Editing a nanobody against a DUF6455 protein

The target is a DUF6455 domain-containing protein from Rhodobacterales.

Target sequence: MKPLGDPNEHYWRVQRMAKAVGSDLAAAQTEGRLSDQDWADMVTRCRGCSVTCACSDWLDRAEMDGRTRDSAIPGCENKLVFPKL

Starting nanobody, numbered sequentially rather than by an antibody scheme: QVQLQESGGGLVQAGGSLTLSCAVSGLTSINAAEGWFRQAPGKEREFVAAIVTFFGFTYYTDSVKGRFTISRDNAKNTVFLQMNSLKPEDTAVYYCAATRPTDPYGIYSERYYKYWGQGTQVTVSS

In silico complex, binder last:
């Protein structure tokens, strides 16, 4: 079983991905769509990610062009979570 | 409607300790960073320490590592800066600041913090 990735690194990766796909984490929390446990689970799932290099490159491109993406990178462990937010 | 109110500043001898407090209202608990900056006379305001809400990751400028500790009381929405082993060089007005960061580098930069307190004076005598 692979060790989980660094919690601090993956916290920021989830934040960057949320922005890239247009998910508003603050609104989700306020409206009851994202609990504290859901938030903790998102970071833990990201820590299990096997595509971090590709994810970083993908995020860099999204941040440079400023265009919201329709979905997260194909290997993202939170890919199905963001649309529900 | 975000409001930040600092307290706890004062005069202390070198080697002493102080605790600064910042009451934060109107900011969400899941996507926020809260921190401290300081400005000494004739100098630019500089980053001191920050904490992200919920997960509690902390960040410090090098000159305060091991001496200052930032923490948060989530029930009271209050951020604390415990300052130990104070030096005359720590003399400054300390400002509480908050933002919703989406970029790890933004946490260190004053230009990304949208909300600011009035400042509290800390004076360390030799």
């Amino acid at each position: 079983m692979k060790p989980l990735g660094d919690p601090n690194e993956h916290y920021w990766r989830v934040q960057r991905m949320a922005k890239a796909v247009g998910s508003d984490l603050a609104a989700a929390q306020t409206e009851g769509r994202l609990s504290d446990q859901d938030w903790a689970d998102m970071v833990t799932r990201c820590r299990g990610c096997s595509v971090t290099c590709a994810c970083s490159d993908w995020l860099d491109r999204a941040e440079m062009d400023g265009r919201t993406r329709d979905s997260a990178i194909p290997g993202c462990e939170n890919k199905l979570v963001f649309p529900k937010l | 409607q975000v409001q930040l109110q600092e307290s706890g500043g004062g005069l202390v001898q070198a080697g002493g300790s102080l605790t600064l407090s910042c009451a934060v209202s109107g900011l969400t608990s899941i996507n926020a960073a809260e921190g401290w900056f300081r400005q000494a006379p004739g100098k630019e305001r500089e980053f001191v320490a920050a904490i992200v809400t919920f997960f509690g990751f902390t960040y410090y400028t090098d000159s305060v590592k091991g001496r200052f500790t930032i923490s948060r009381d989530n029930a009271k929405n209050t951020v604390f800066l415990q300052m130990n082993s104070l030096k005359p060089e720590d003399t400054a007005v300390y400002y509480c600041a908050a933002t919703r960061p989406t970029d790890p580098y933004g946490i260190y930069s004053e230009r990304y913090y949208k909300y600011w307190g009035q400042g509290t004076q800390v004076t360390v005598s030799s």

The structures and binding outcomes described here are all predictions, with no measurements behind them.

1. Changing the binder's Val52 to Ile, in CDR2, leaves predicted affinity about level with the starting design, which remains the reference. Valine rests against the target's Tyr11 and Trp12, whereas the longer isoleucine keeps only Tyr11. In CDR1, Asn31 gains a hydrogen bond to target Tyr11 while Ile30 loses its backbone bond to target Trp39, so gains and losses may cancel.

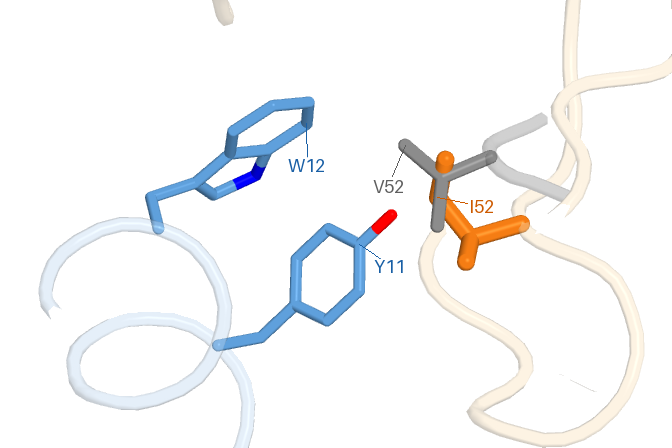
Val52 to Ile, with the old side chain in gray, the new one in orange, and target Tyr11 and Trp12 in blue. Only one of the repeated predictions is pictured each time, with dashes for its possible hydrogen bonds; a bond that most other predictions lack is treated as absent in the text.

2. Arg111 to Lys, in CDR3, is computed to be neutral and is not kept. The positive charge is preserved, and neither side chain makes a lasting contact with the target.

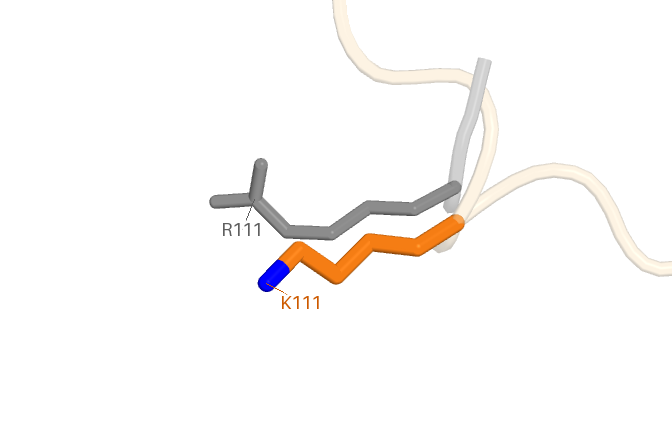
Arg111 to Lys, with no target residue near enough to draw.

3. With Ile107 to Pro, also in CDR3, predicted affinity is lower. Isoleucine lies against target Trp12, and the variant has no reliable docking. Proline may both remove that nonpolar contact and force an awkward backbone shape on the loop.

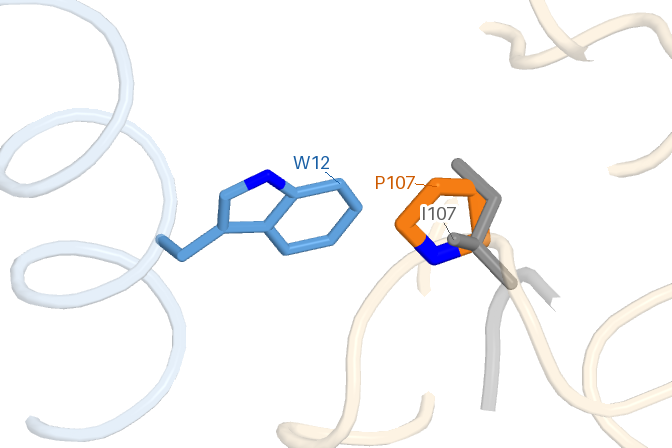
Ile107 to Pro beside target Trp12.

4. Combining Val52 to Ile with Arg111 to Lys makes little difference to predicted affinity, and the reference stands. This time Ile52 touches both Tyr11 and Trp12 of the target, as valine does, while Lys111 stays unengaged. CDR1 trades hydrogen bonds as in trial 1, so the extra methylene seems tolerated without net benefit.

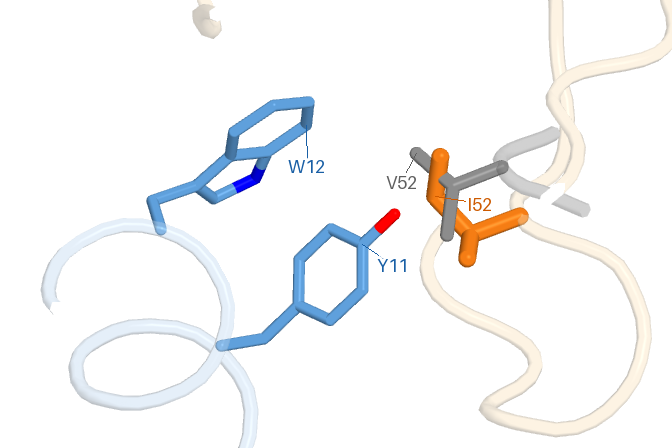
Val52 to Ile against target Tyr11 and Trp12.

5. Tyr59 to Asn in CDR2, with Asp103 to Ile in CDR3, is computed to be strongly unfavorable. Tyr59 hydrogen-bonds to target Asn8 and Trp12 and leans on the latter, which Asp103 only grazes. The variant cannot be placed with confidence. Asparagine is probably too short to replace tyrosine, though the loss of aspartate may also contribute.

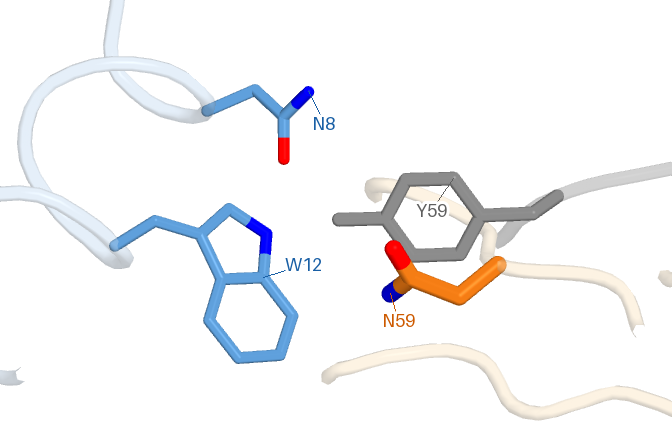
Tyr59 to Asn near target Asn8 and Trp12.

6. Ile30 to Tyr, in CDR1, leaves predicted affinity essentially unchanged and is not adopted. Isoleucine contacts target Gln29, Leu34 and Trp39, with backbone hydrogen bonds to Gln29 and Trp39. Tyrosine lies against Gln29 and Asp36 and retains the bond to Trp39, suggesting room for a ring but no reward for one.

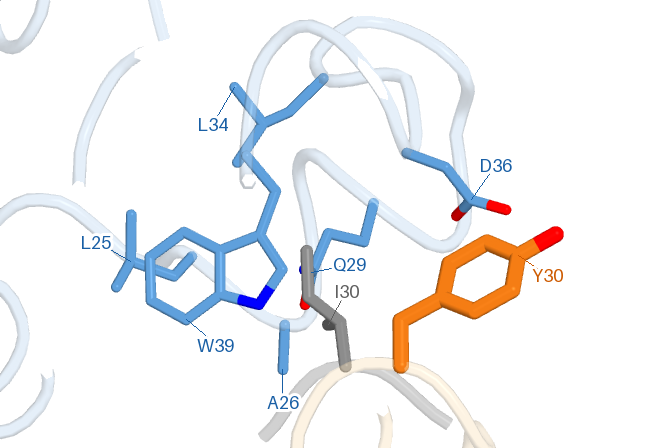
Ile30 to Tyr among target residues including Gln29, Leu34, Asp36 and Trp39.

7. For Phe55 to Gly plus Tyr59 to Val, both in CDR2, predicted affinity is much lower. Phe55 covers a hydrophobic patch formed by target Tyr11, Trp39, Ala40 and Val43. Glycine has no side chain to cover it, and valine cannot supply tyrosine's hydrogen bonds. No dependable pose emerges, and either loss could be responsible.

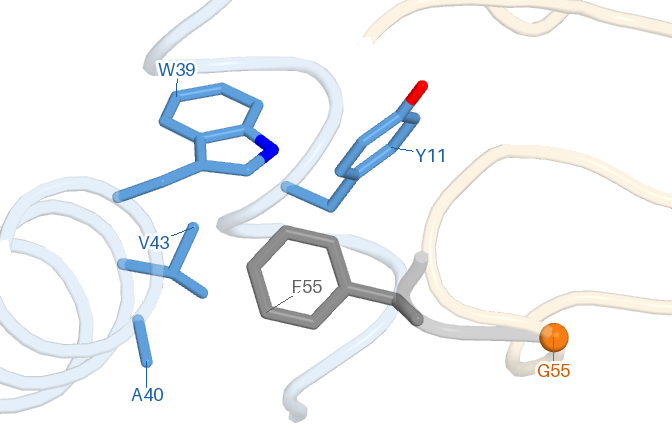
Phe55 to Gly, overlaid on the reference pose, with target Tyr11, Trp39, Ala40 and Val43.

8. Phe57 to Trp in CDR2, together with Thr102 to Val in CDR3, is computed to be unfavorable. In the reference, Phe57 meets target Pro7, Asn8 and Tyr11, and Thr102 meets target Lys19. The variant's contacts are uncertain; the larger ring may fit poorly, or threonine's hydroxyl may be missed.

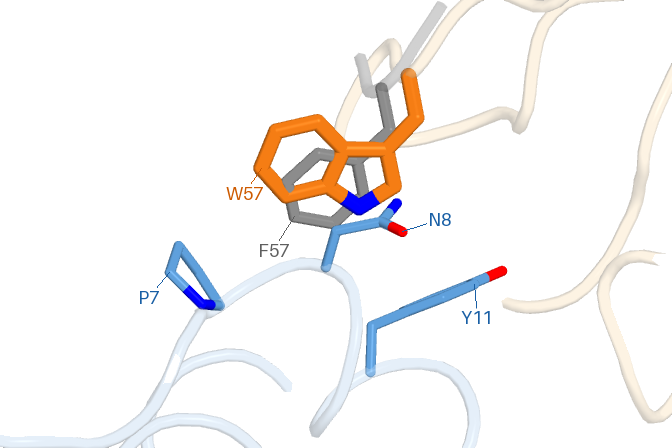
Phe57 to Trp beside target Pro7, Asn8 and Tyr11.

9. Phe55 to Ile on its own lowers predicted affinity. The variant has no trustworthy pose, but hydrophobicity alone appears insufficient. A branched aliphatic side chain probably cannot span the patch around target Tyr11 and Trp39 as a flat ring does.

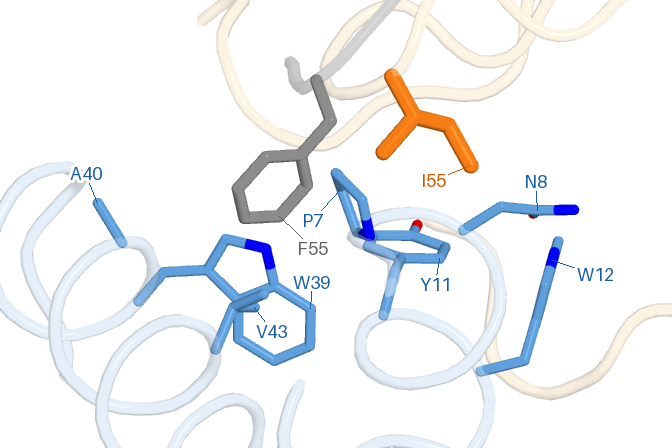
Phe55 to Ile with target residues including Tyr11, Trp39, Ala40 and Val43.

10. Phe54 to Asn, in CDR2, is computed to be unfavorable. The phenyl ring lies across target Asp36, Trp39 and Ala40, along one face of a helix. Asparagine's placement is unresolved, but a small polar amide would presumably bury less of that face.

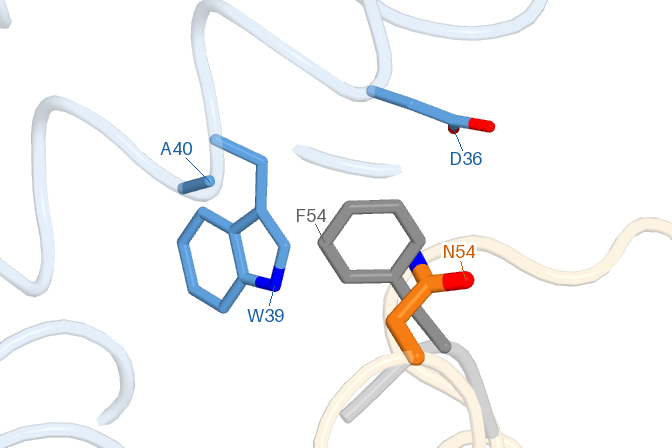
Phe54 to Asn facing target Asp36, Trp39 and Ala40.

11. When Phe54 to Tyr is paired with Phe55 to Asp, predicted affinity is far lower. Both original rings touch target Trp39 and Ala40, and the variant docks without confidence. Burying a carboxylate in the hydrophobic patch is a likely cost, although the added hydroxyl at 54 may share the blame.

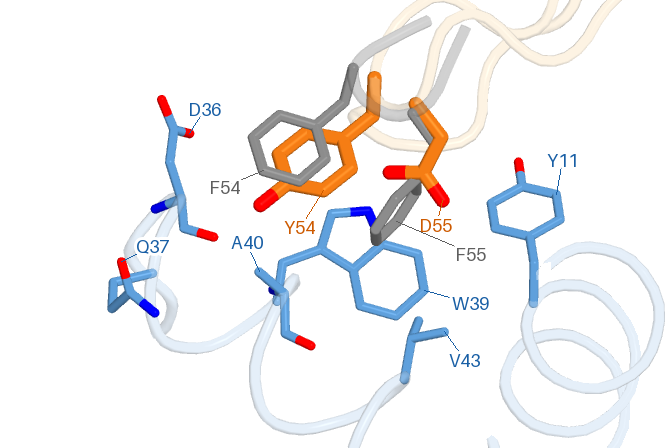
Phe54 to Tyr and Phe55 to Asp, overlaid on the reference pose, near target Tyr11, Asp36, Trp39 and Ala40.

12. Phe54 to Trp gives lower predicted affinity. No reliable arrangement replaces phenylalanine's contacts with target Asp36, Trp39 and Ala40. Since a larger aromatic and a smaller amide both fall short, this site seems to select for size and shape.

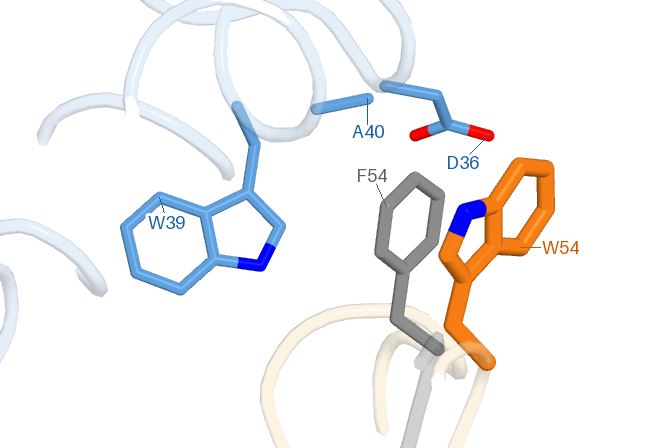
Phe54 to Trp next to target Asp36, Trp39 and Ala40.

13. Ala33 to Leu, in CDR1, is computed to be strongly favorable, and this variant becomes the reference. Neither residue contacts the target steadily. The gains appear in CDR3, where Thr102 forms a backbone-to-backbone hydrogen bond with target Arg16 and Tyr105 also bonds to that arginine. Leucine may fill space within the nanobody and so position CDR3, though the contacts do not establish the mechanism.

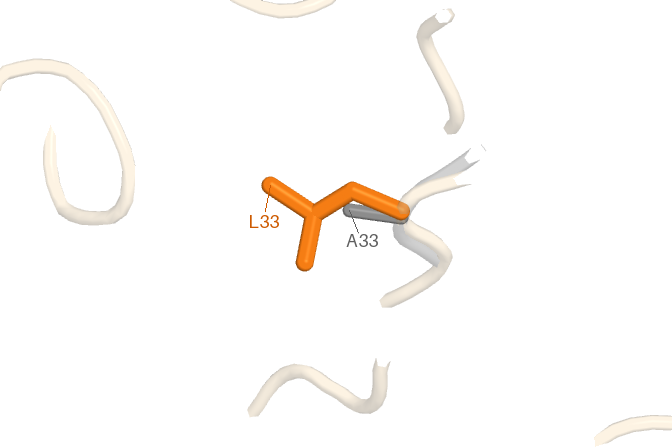
Ala33 to Leu, with no target residue close enough to show.

14. Adding Ile30 to Asn and Arg111 to Lys yields higher predicted affinity, and both edits join Leu33 in the reference. Asn30 gives up isoleucine's packing and its backbone bond to target Gln29, keeps the one to Trp39, and hydrogen-bonds to Asp36. Nearby, binder Thr28 now touches target Gln29 and bonds to target Thr30, while binder Asn31 bonds to Gln29. An amide plausibly suits this polar edge. Lys111 still has no steady contact and is neutral in trial 2, which points to Asn30 without isolating it.

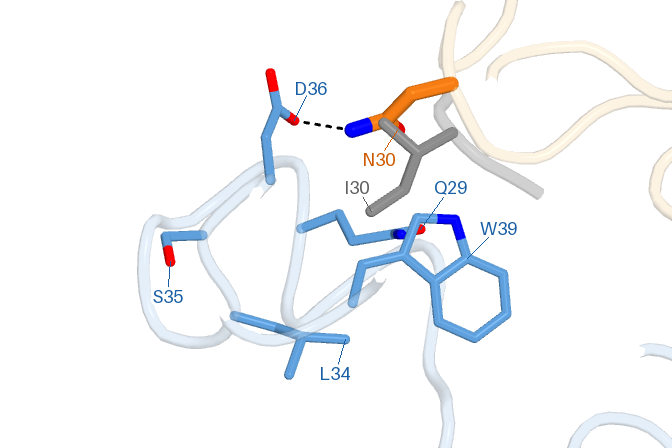
Ile30 to Asn with target Gln29, Leu34, Ser35, Asp36 and Trp39.

15. Phe54 to Trp with Phe57 to Tyr is computed to be strongly unfavorable against the updated reference. The phenylalanines sit on separate target patches, around Trp39 and Tyr11 respectively, and the variant's pose is uncertain. Trial 12 already argues against Trp54, so the effect of the hydroxyl at 57 remains open.

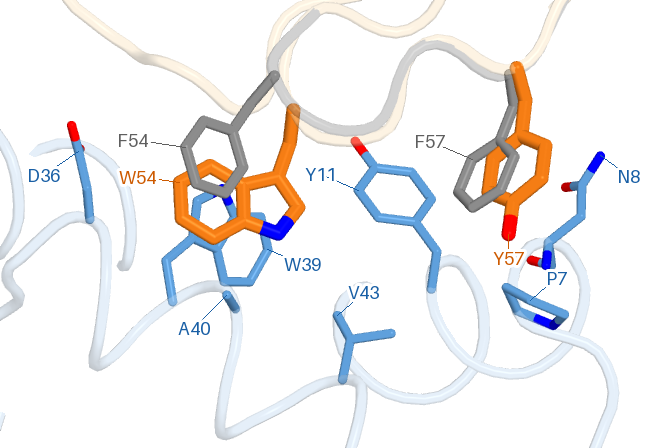
Phe54 to Trp and Phe57 to Tyr, overlaid on the reference pose, near target Pro7, Tyr11, Asp36 and Trp39.

16. After Phe55 to Ala and Phe57 to Gly, predicted affinity is much lower. Both rings contact target Tyr11, and without them no convincing complex is modelled. Losing so much buried nonpolar surface is the likely cause, though each edit's share is unknown.

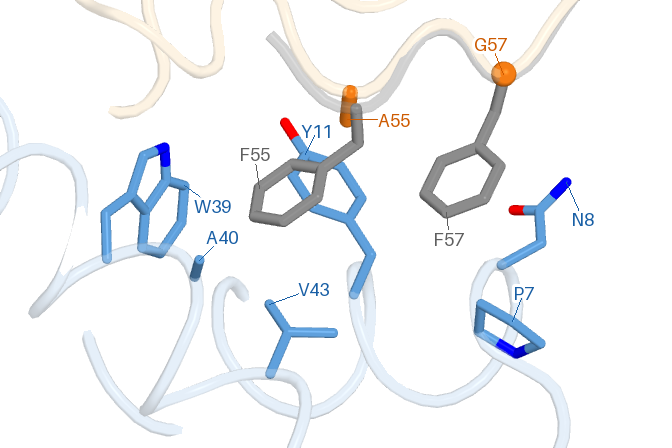
Phe55 to Ala and Phe57 to Gly, overlaid on the reference pose, near target Pro7, Tyr11, Trp39 and Val43.

17. Pro104 to Gly, in CDR3, is computed to be highly unfavorable. In the reference, proline nestles against target Trp12 and Arg16; the glycine variant cannot be positioned reliably. Glycine removes the ring and frees the backbone, so both packing and loop rigidity probably suffer.

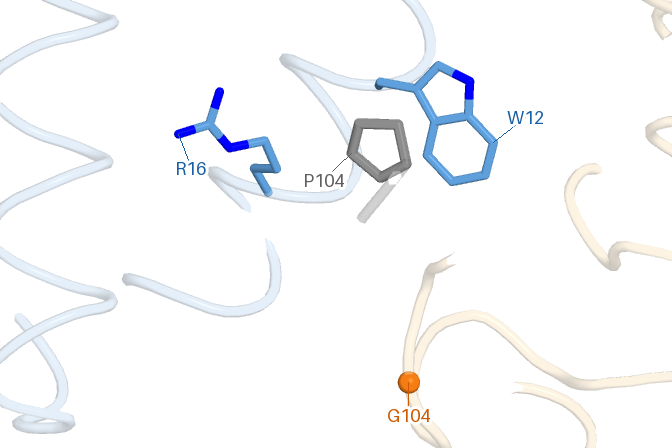
Pro104 to Gly, overlaid on the reference pose, with target Trp12 and Arg16.

18. Asn31 to Pro together with Tyr59 to Lys leaves predicted affinity far lower. Asn31 hydrogen-bonds to target Gln15 and Gln29, and Tyr59 to target Asn8 and Trp12. The new contacts are undetermined. Proline lacks the amide side chain and flexible lysine is a poor mimic of a phenol, so either could account for the drop.

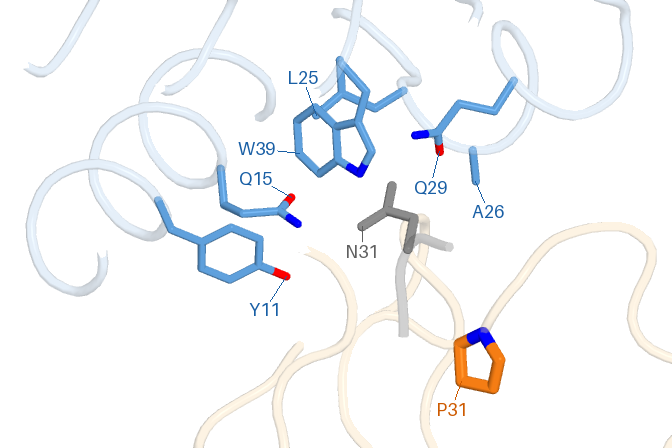
Asn31 to Pro among target residues including Tyr11, Gln15, Gln29 and Trp39.

19. Asn30 to Ser is computed to be about neutral, so the reference keeps asparagine. Serine preserves the hydrogen bond to target Asp36 and the backbone bond to Trp39, suggesting that a small hydroxyl serves as well as the amide. Binder Thr102 loses its backbone bond with target Arg16 at no evident cost.

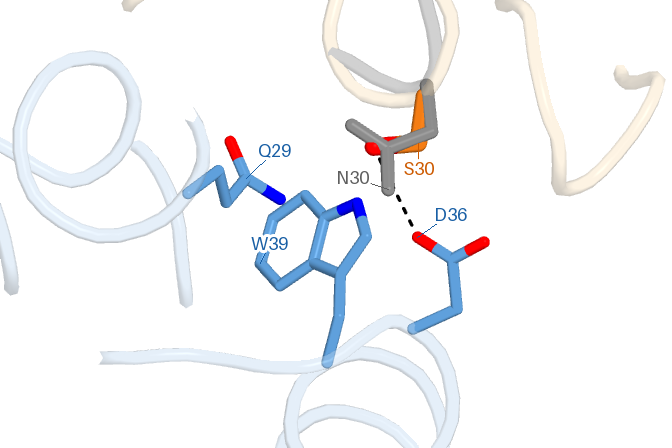
Asn30 to Ser beside target Gln29, Asp36 and Trp39.

The best design comes from trial 14 and carries Ile30 to Asn, Ala33 to Leu and Arg111 to Lys. Its predicted affinity is much higher than that of the starting nanobody, and its interface is modelled with confidence.

Final sequence: QVQLQESGGGLVQAGGSLTLSCAVSGLTSNNALEGWFRQAPGKEREFVAAIVTFFGFTYYTDSVKGRFTISRDNAKNTVFLQMNSLKPEDTAVYYCAATRPTDPYGIYSEKYYKYWGQGTQVTVSS

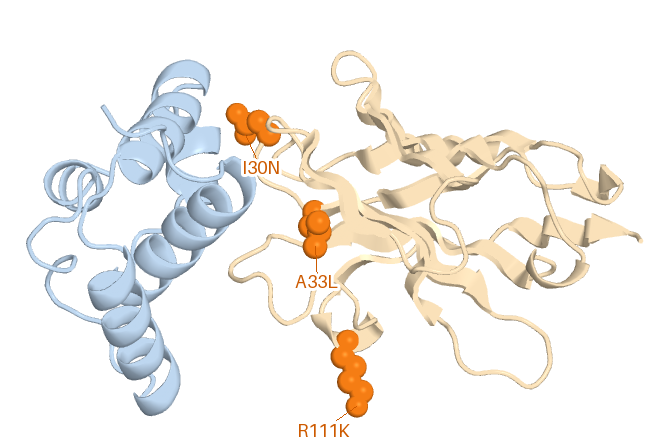
The final complex, with the target in pale blue, the binder in pale orange, and side chains that differ from the start as orange spheres.

Against this target, the predictions favor an aromatic CDR2, with Phe54 and Phe55 on the helical face around target Trp39, Phe57 against target Pro7, Asn8 and Tyr11, and Tyr59 hydrogen-bonding to target Asn8 and Trp12. Single edits support phenylalanine at 54 and 55, whereas the case for 57 and 59 rests on contacts and paired edits. Binder position 52 accepts valine or isoleucine, and in CDR3, Pro104 and Ile107 are preferred against target Trp12.

Around that core, the predictions favor a small hydrogen-bond donor, asparagine or serine, at binder position 30 facing target Asp36, with Thr28 and Asn31 supplying neighboring polar contacts. They strongly prefer leucine to alanine at 33, apparently for an indirect effect, and are indifferent between arginine and lysine at 111. They argue against shrinking, enlarging or putting charge in place of the CDR2 rings, and against glycine at 104 or proline at 107.